# Reading a nanobody interface on the molybdopterin synthase sulfur carrier subunit

An arginine at the end of a helix stood out at this site, a long, charged side chain among leucines, isoleucines and acidic residues. It belonged to the target, the molybdopterin synthase sulfur carrier subunit from Basidiomycota. Every structure and effect described here was computed by prediction rather than measured.

Target sequence: MSNGTPSVRVLYFASARTTIGHSSETISLPTTPFPLASLITLIANKYSSRGAEAVLRTCRWSVDNTLIEIDELIEWTLHGREEVAAIPPVSGG

Starting nanobody (VHH): QLQLVESGGGLVQAGGSMRLSCAASRNVEYLMMGWHRQAPGKQRELVARILQDSLDYADSVKGRFTISRDNTKNTVYLQMNSLKVEDTAVYYCAADIGGYSGHYWGQGTQVTVSS

The predicted pose of the binder on its target:
Amino acid sequence: MSNGTPSVRVLYFASARTTIGHSSETISLPTTPFPLASLITLIANKYSSRGAEAVLRTCRWSVDNTLIEIDELIEWTLHGREEVAAIPPVSGG
Amino acid sequence: QLQLVESGGGLVQAGGSMRLSCAASRNVEYLMMGWHRQAPGKQRELVARILQDSLDYADSVKGRFTISRDNTKNTVYLQMNSLKVEDTAVYYCAADIGGYSGHYWGQGTQVTVSS
Repeated sequence: MSNGTPSVRVLYFASARTTIGHSSETISLPTTPFPLASLITLIANKYSSRGAEAVLRTCRWSVDNTLIEIDELIEWTLHGREEVAAIPPVSGG
Repeated sequence: QLQLVESGGGLVQAGGSMRLSCAASRNVEYLMMGWHRQAPGKQRELVARILQDSLDYADSVKGRFTISRDNTKNTVYLQMNSLKVEDTAVYYCAADIGGYSGHYWGQGTQVTVSS
């Protein structure tokens, strides 16, 4: 069997989708285990020309439908095949 | 948790050079790392930051300061050349999380530039 590079699927909702320009993508992990905080940092950098840092810093993040607290982003690790979601706040206003 | 410990500060004469080090308690290769400073009576300001090969500097230090990293030692450096009295400050190492600036901070190291 060929050895594929570990990767995760990232879903972008609402203003994150609008800013980034698509609803999902697959991102290869440079290493495993890979911190969620590092994935978020790579995404922010990849779309920096679109101003993604601003929208992404408002997001909550989930991994396989588990919401991850902001102070645990660096501790939560990815191994490949996870589904990560960027969930910006829904403005009521 | 991520711990950041700065070292290398001290007293230096104007025109001199100094290198600051920031030792991280874990791998920080794929985080935005940076140096900030706070002069007496001033707000903390960004000095330099590094993500992979992408570097960013405050206008006041461009051409004089260089940020770099050694991922094998989990260490980020700030090389400060042509120091001015105005560079006197406590220098802090920071790591950004999810686009937040300065989510983790070190204790700071004092740099004092005498004329």

Numbering is sequential along each chain, with no antibody scheme. Initially, the binder's CDR1 reached target Pro30, Phe34, Ala37, Ser38, Ile74 and Glu75, its CDR2 met target Thr41 and Asn45, and its CDR3 touched that arginine, Arg57. Each variant was compared with the parent sequence, meaning the best design so far. Edits carried forward only where noted.

## The CDR loops across the site

So here's the deal with the Arg49Asp, Ile97Asp, Gly99Arg and Tyr100Val variant: it was predicted to bind far worse. Binder Ile97 had rested against target Ala37 and Leu73, while binder Gly99 and Tyr100 hydrogen-bonded to target Arg57. No reliable pose emerged, so the cost of putting charge against a nonpolar surface was only one possible explanation.

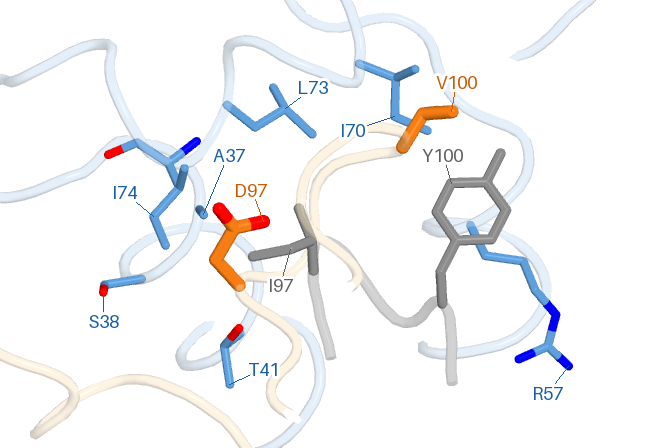
Tyr100Val and Ile97Asp overlaid on the earlier pose near target Ala37, Arg57, Ile70 and Leu73, with old side chains gray, new ones orange and target residues blue. Each close-up shows one of several predicted models, with close polar atoms joined by dashes; the description keeps to bonds found in a majority of the models.

Adding Met32Pro and Leu55Thr was expected to weaken binding. Binder Met32 had only grazed target Thr41, and binder Leu55 had no consistent contact. The variant could not be placed confidently. Proline may have distorted the end of CDR1, though it was never tried alone.

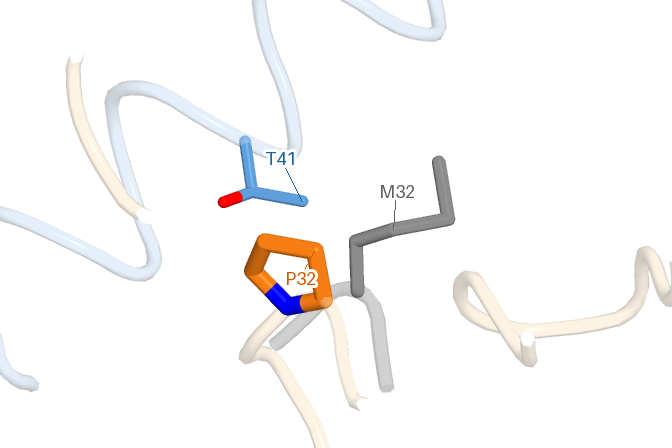
Met32Pro beside target Thr41.

Prediction placed Arg26Asn, Tyr30Asn, Leu31Gly and Leu51Asn far below the parent sequence. The old side chains had supplied a salt bridge to target Glu75 and packing against target residues including Phe34, Ala37 and Thr41. Their replacements probably offered too little nonpolar surface, but there was no trustworthy pose to check.

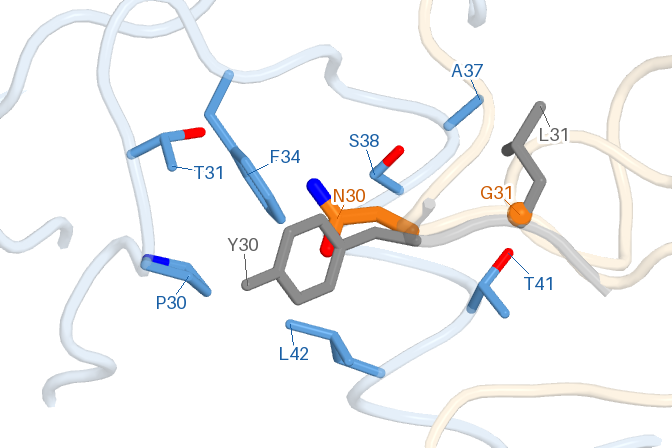
Tyr30Asn and Leu31Gly overlaid on the earlier pose near target Pro30, Phe34, Ala37 and Ser38.

## CDR3 and the flanking contacts

The Gly98Ile variant was predicted to bind far better, and became the parent sequence. Glycine had only skimmed the target, whereas this CDR3 isoleucine nestled against target Ile40, Glu53, Leu56 and Arg57, apparently filling a hollow between helices. Binder Asp96 also gained a salt bridge to target Arg57, although binder Gly99 lost its hydrogen bond there and binder Tyr100 left target Ile70.

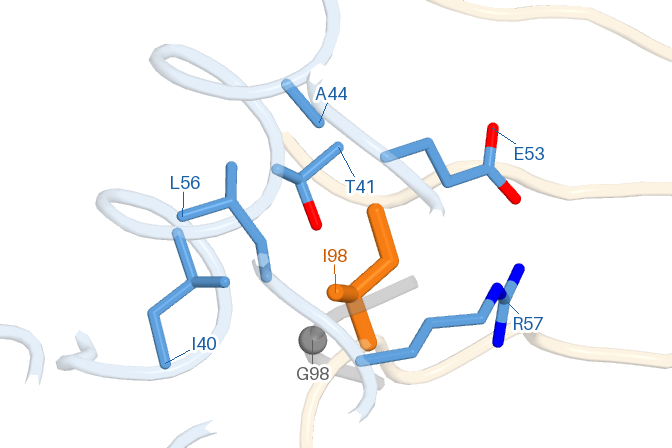
Gly98Ile among target Ile40, Glu53, Leu56 and Arg57.

Introducing Arg26Tyr was expected to make binding weaker. The CDR1 arginine had packed against target Ile74, hydrogen-bonded to its backbone and paired with target Glu75. Tyrosine merely brushed both, and packing gained elsewhere apparently could not replace those interactions.

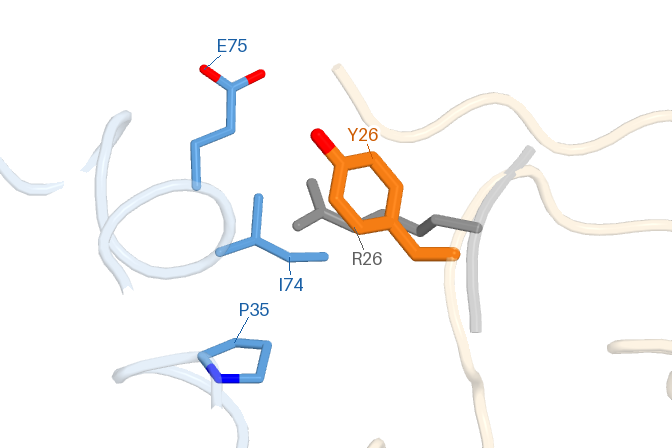
Arg26Tyr near target Ile74 and Glu75.

Modelling put Tyr100Ala with Ser101Asp above the parent sequence, and both CDR3 edits were kept. Binder Tyr100 had been lying against target Asp71, while alanine only lightly touched target Ile70 and Leu73. Binder Ser101 had lacked a steady partner, but aspartate packed against target Arg57 and formed a salt bridge. Either the charge pairing or the reduced bulk could have helped.

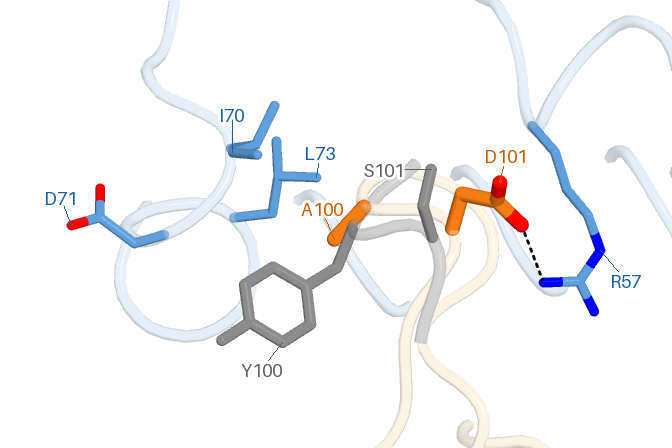
Tyr100Ala and Ser101Asp near target Arg57, Ile70, Asp71 and Leu73.

As for Gln52Leu, it was predicted to bind about the same. The CDR2 glutamine had grazed target Leu42 and Asn45. Leucine settled against Leu42, a sensible hydrophobic match that brought no clear benefit.

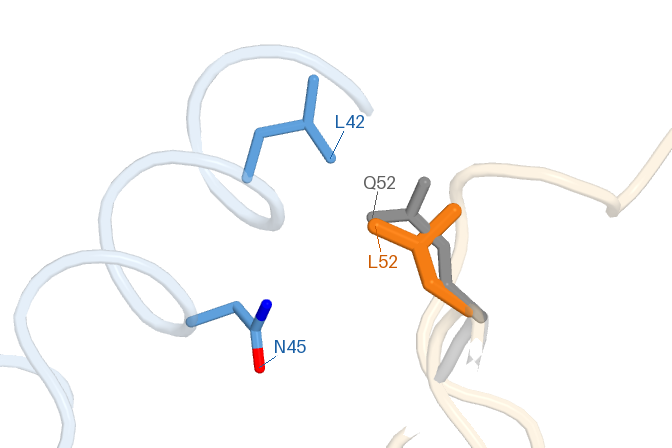
Gln52Leu beside target Leu42 and Asn45.

Adding Ile98Leu and Ala100Ile was expected to weaken binding greatly. Binder Leu98 kept packing against target Ile40, Glu53 and Arg57 but no longer against Thr41, Ala44 or Leu56. Binder Ile100 gained firmer contact with target Ile70, while binder Asp101 lost its hold on target Arg57. Different branching and extra bulk may together have unsettled the loop.

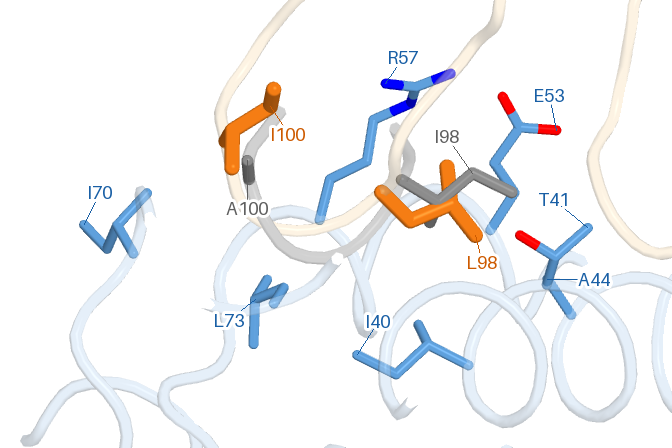
Ile98Leu and Ala100Ile near target Ile40, Glu53, Arg57 and Ile70.

## Along the target's Ala37 to Asn45 helix

Prediction ranked Tyr30Thr, Leu51Thr, Ser54Thr and Asp101Gln far below the parent sequence. Binder Thr30 hydrogen-bonded to target Ser38 but lacked the ring's packing against target Pro30, Phe34 and Leu42. Binder Thr51 barely reached target Asn45, binder Thr54 had no stable contact, and binder Gln101 touched target Arg57 without a salt bridge. Lost hydrophobic coverage was a plausible contributor.

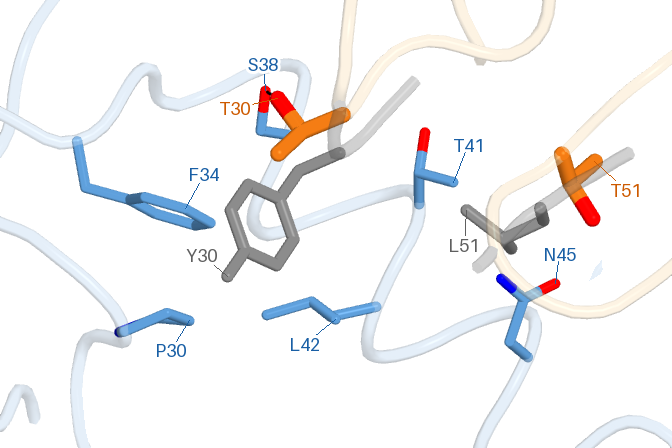
Tyr30Thr and Leu51Thr near target Pro30, Phe34, Ser38 and Asn45.

Here's the deal with Leu51Arg plus Gln52Gly: predicted binding was worse. Binder Arg51 traded packing against target Thr41 for a salt bridge to target Glu53, and binder Gly52 only skimmed target Asn45. Meanwhile binder Asp101 shifted from target Arg57 to Ile70, so one charge pair appeared as another disappeared.

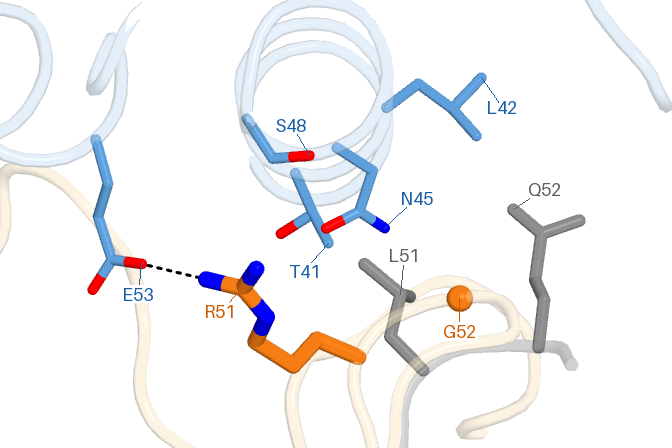
Leu51Arg and Gln52Gly near target Thr41, Leu42, Asn45 and Glu53.

With Ile98Leu and Asp101Glu, binding was expected to be weaker. The binder's leucine again missed target Thr41, Ala44 and Leu56. Glutamate preserved the charge but lost the bridge to target Arg57, only grazing target Ile70. Both edits were chemically conservative, which suggested that shape and length mattered.

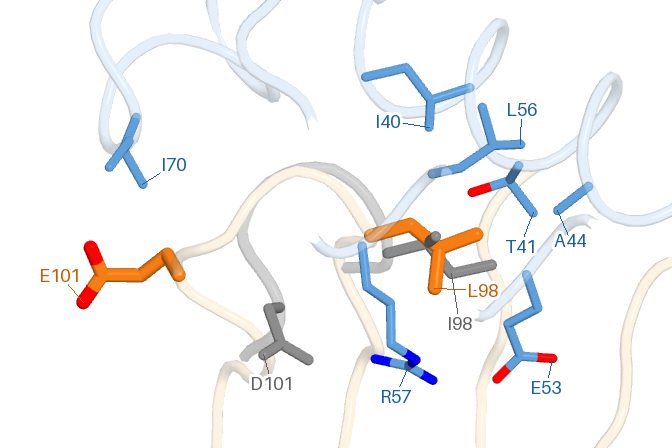
Ile98Leu and Asp101Glu near target Ile40, Leu56, Arg57 and Ile70.

Modelling placed Tyr30Arg, Leu31Ile, Leu51Phe and Ile97Val far below the parent sequence. Binder Arg30 kept the backbone hydrogen bond to target Ser38 but exchanged the ring's packing partners for target Pro35. Binder Phe51 lay against target Ser38, Thr41 and Leu42, leaving Asn45. Binder Ile31 and Val97 reached target Ile74, while binder Arg26 stopped packing there. New contacts were plentiful, but the rearranged fit seemed poorer.

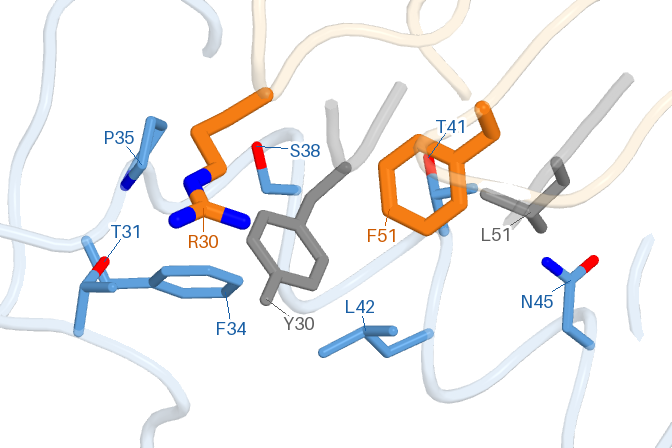
Tyr30Arg and Leu51Phe near target Phe34, Pro35, Ser38 and Leu42.

## The base and tip of CDR3

The Tyr104Gly variant was predicted to bind worse. The tyrosine had only brushed target Ile74, and glycine made no steady contact. Elsewhere, binder Arg49 lost a salt bridge to target Glu53 and binder Asp101 stopped packing against target Arg57. The ring may have supported the loop's shape, which a flexible glycine would do less well.

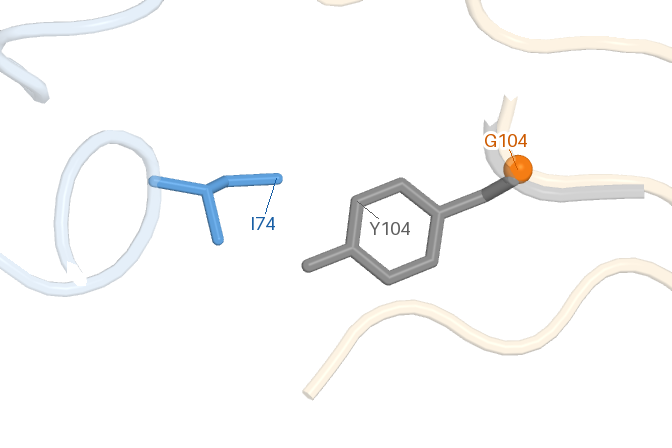
Tyr104Gly beside target Ile74.

Adding Leu31Ser and Gly99Ile was expected to make binding much weaker. Binder Ser31 lost leucine's contact with target Ala37. Binder Ile99 packed against target Ala37, Ile40, Trp61 and Leu73, where glycine had made only glancing contacts, but binder Ile98 left target Glu53. Crowding at the tip or the CDR1 loss could have been responsible.

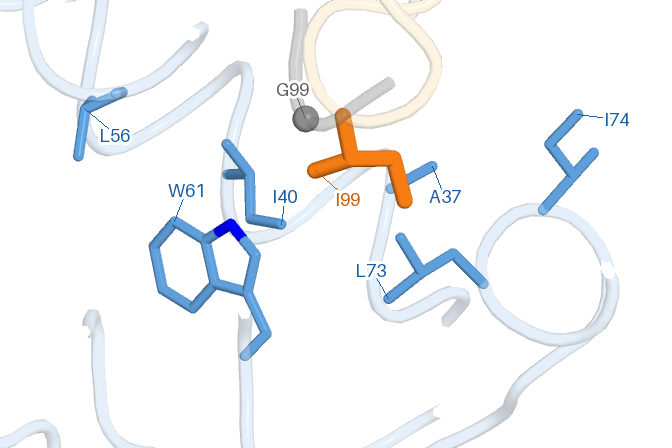
Gly99Ile among target Ala37, Ile40, Trp61 and Leu73.

Prediction put Ile98Lys far below the parent sequence. Lysine hydrogen-bonded to target Asn45 and, through its backbone, to target Thr41, but abandoned target Ile40, Leu56 and Arg57. Binder Tyr30 also lost its hydrogen bond to target Ser38. Even with target Glu53 nearby, the hollow seemed to prefer compact hydrophobic bulk to a positive charge.

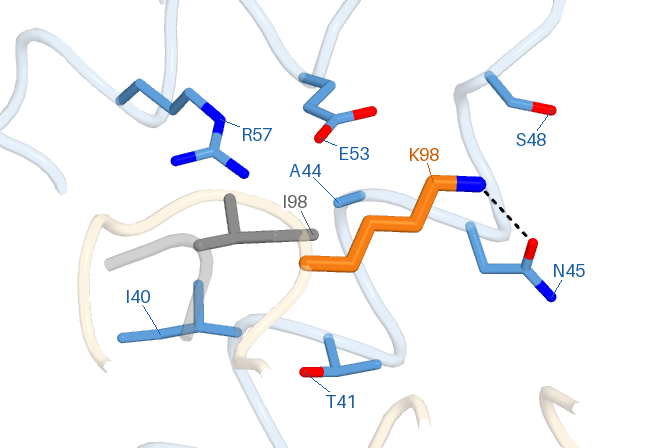
Ile98Lys near target Ile40, Thr41, Asn45 and Glu53.

The variant carrying Arg26Tyr, Arg49Phe, Asp96Leu and Ile98Leu was predicted to bind far worse. Binder Arg26, Arg49 and Asp96 had formed salt bridges with target Glu75, Glu53 and Arg57, respectively, and binder Ile98 had filled the hollow. Uncharged replacements could not preserve those bridges, but no dependable pose showed what happened instead.

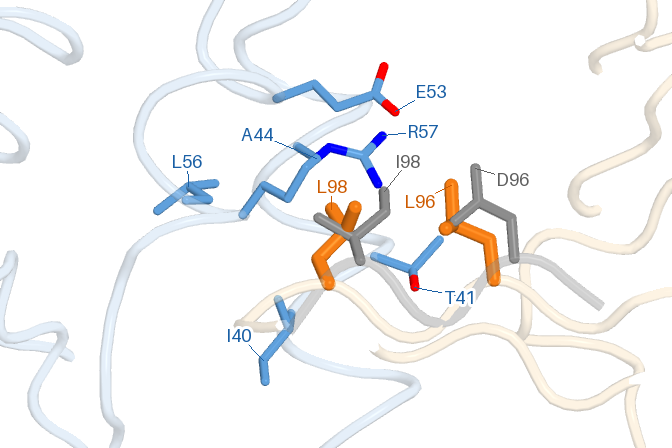
Ile98Leu and Asp96Leu with target Ile40, Glu53, Leu56 and Arg57.

## CDR2 and the edge of CDR3

Adding Leu51Val and Gly102Val was expected to leave binding about the same. Binder Val51 kept target Asn45 but lost Thr41, and binder Val102 gave up a faint touch on target Arg57. Binder Gln52 gained packing against target Leu42 and binder Ser54 a hydrogen bond to target Asn45, perhaps compensating.

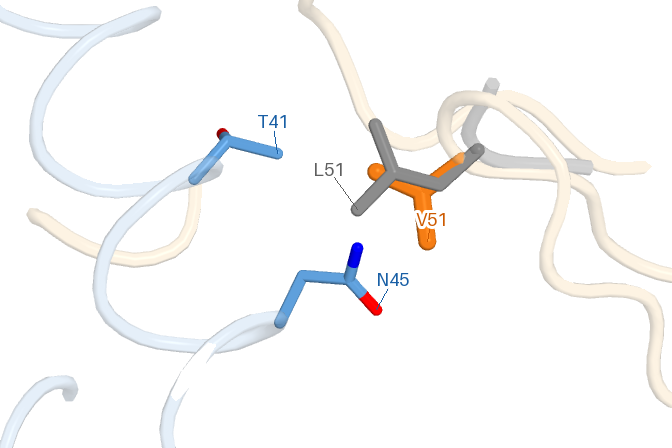
Leu51Val beside target Thr41 and Asn45.

Modelling ranked Arg49Lys, Gln52Leu, Leu55Thr and Asp101Asn above the parent sequence, and all were kept. Binder Lys49 lost both the salt bridge to target Glu53 and a close approach to the like-charged target Arg57. Binder Asn101 still packed against that arginine, without a salt bridge. Binder Leu52 only grazed target Leu42 and Asn45, and binder Thr55 had no steady contact. Reduced repulsion may have helped, but the contacts did not clearly explain the gain.

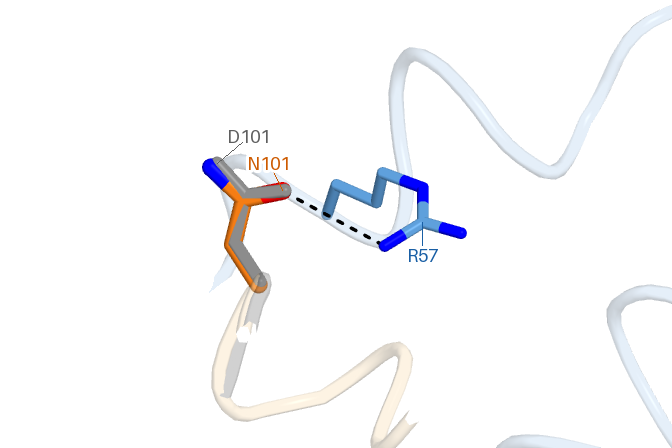
Asp101Asn beside target Arg57.

## The whole interface

That variant was the best overall, with predicted binding far better than the start. It carried Arg49Lys, Gln52Leu, Leu55Thr, Gly98Ile, Tyr100Ala and Ser101Asn.

Final sequence: QLQLVESGGGLVQAGGSMRLSCAASRNVEYLMMGWHRQAPGKQRELVAKILLDSTDYADSVKGRFTISRDNTKNTVYLQMNSLKVEDTAVYYCAADIIGANGHYWGQGTQVTVSS

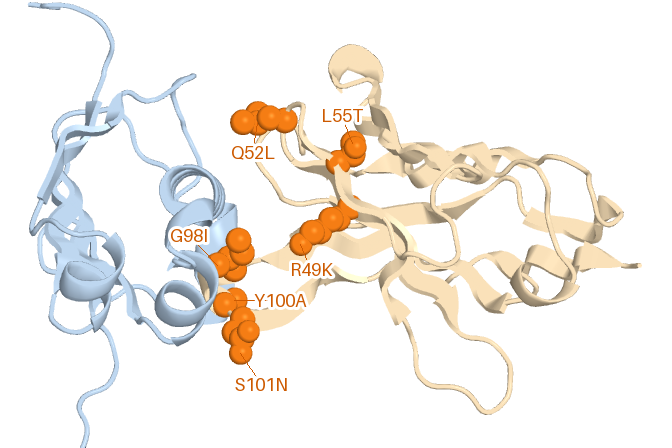
The final complex, with the target pale blue, the binder pale orange and side chains differing from the start as orange spheres.

The predictions most clearly favored isoleucine at binder position 98, seated among target Ile40, Ala44, Glu53, Leu56 and Arg57. Single edits also supported binder Arg26, facing target Ile74 and Glu75, and binder Tyr104. Combined edits pointed less directly to an aromatic ring at binder position 30, aliphatic side chains at 31 and 51, and small residues at 99 and 100. Beside target Arg57, the favored designs had binder Asp96 and a short aspartate or asparagine at 101.

The predictions argued against glycine or lysine at binder position 98 and, with less certainty, against leucine there, longer side chains at 101 and proline at 32. Overall they favored a snug hydrophobic fit with the CDR1 contacts intact, and an added contact or salt bridge was no guarantee of better predicted binding.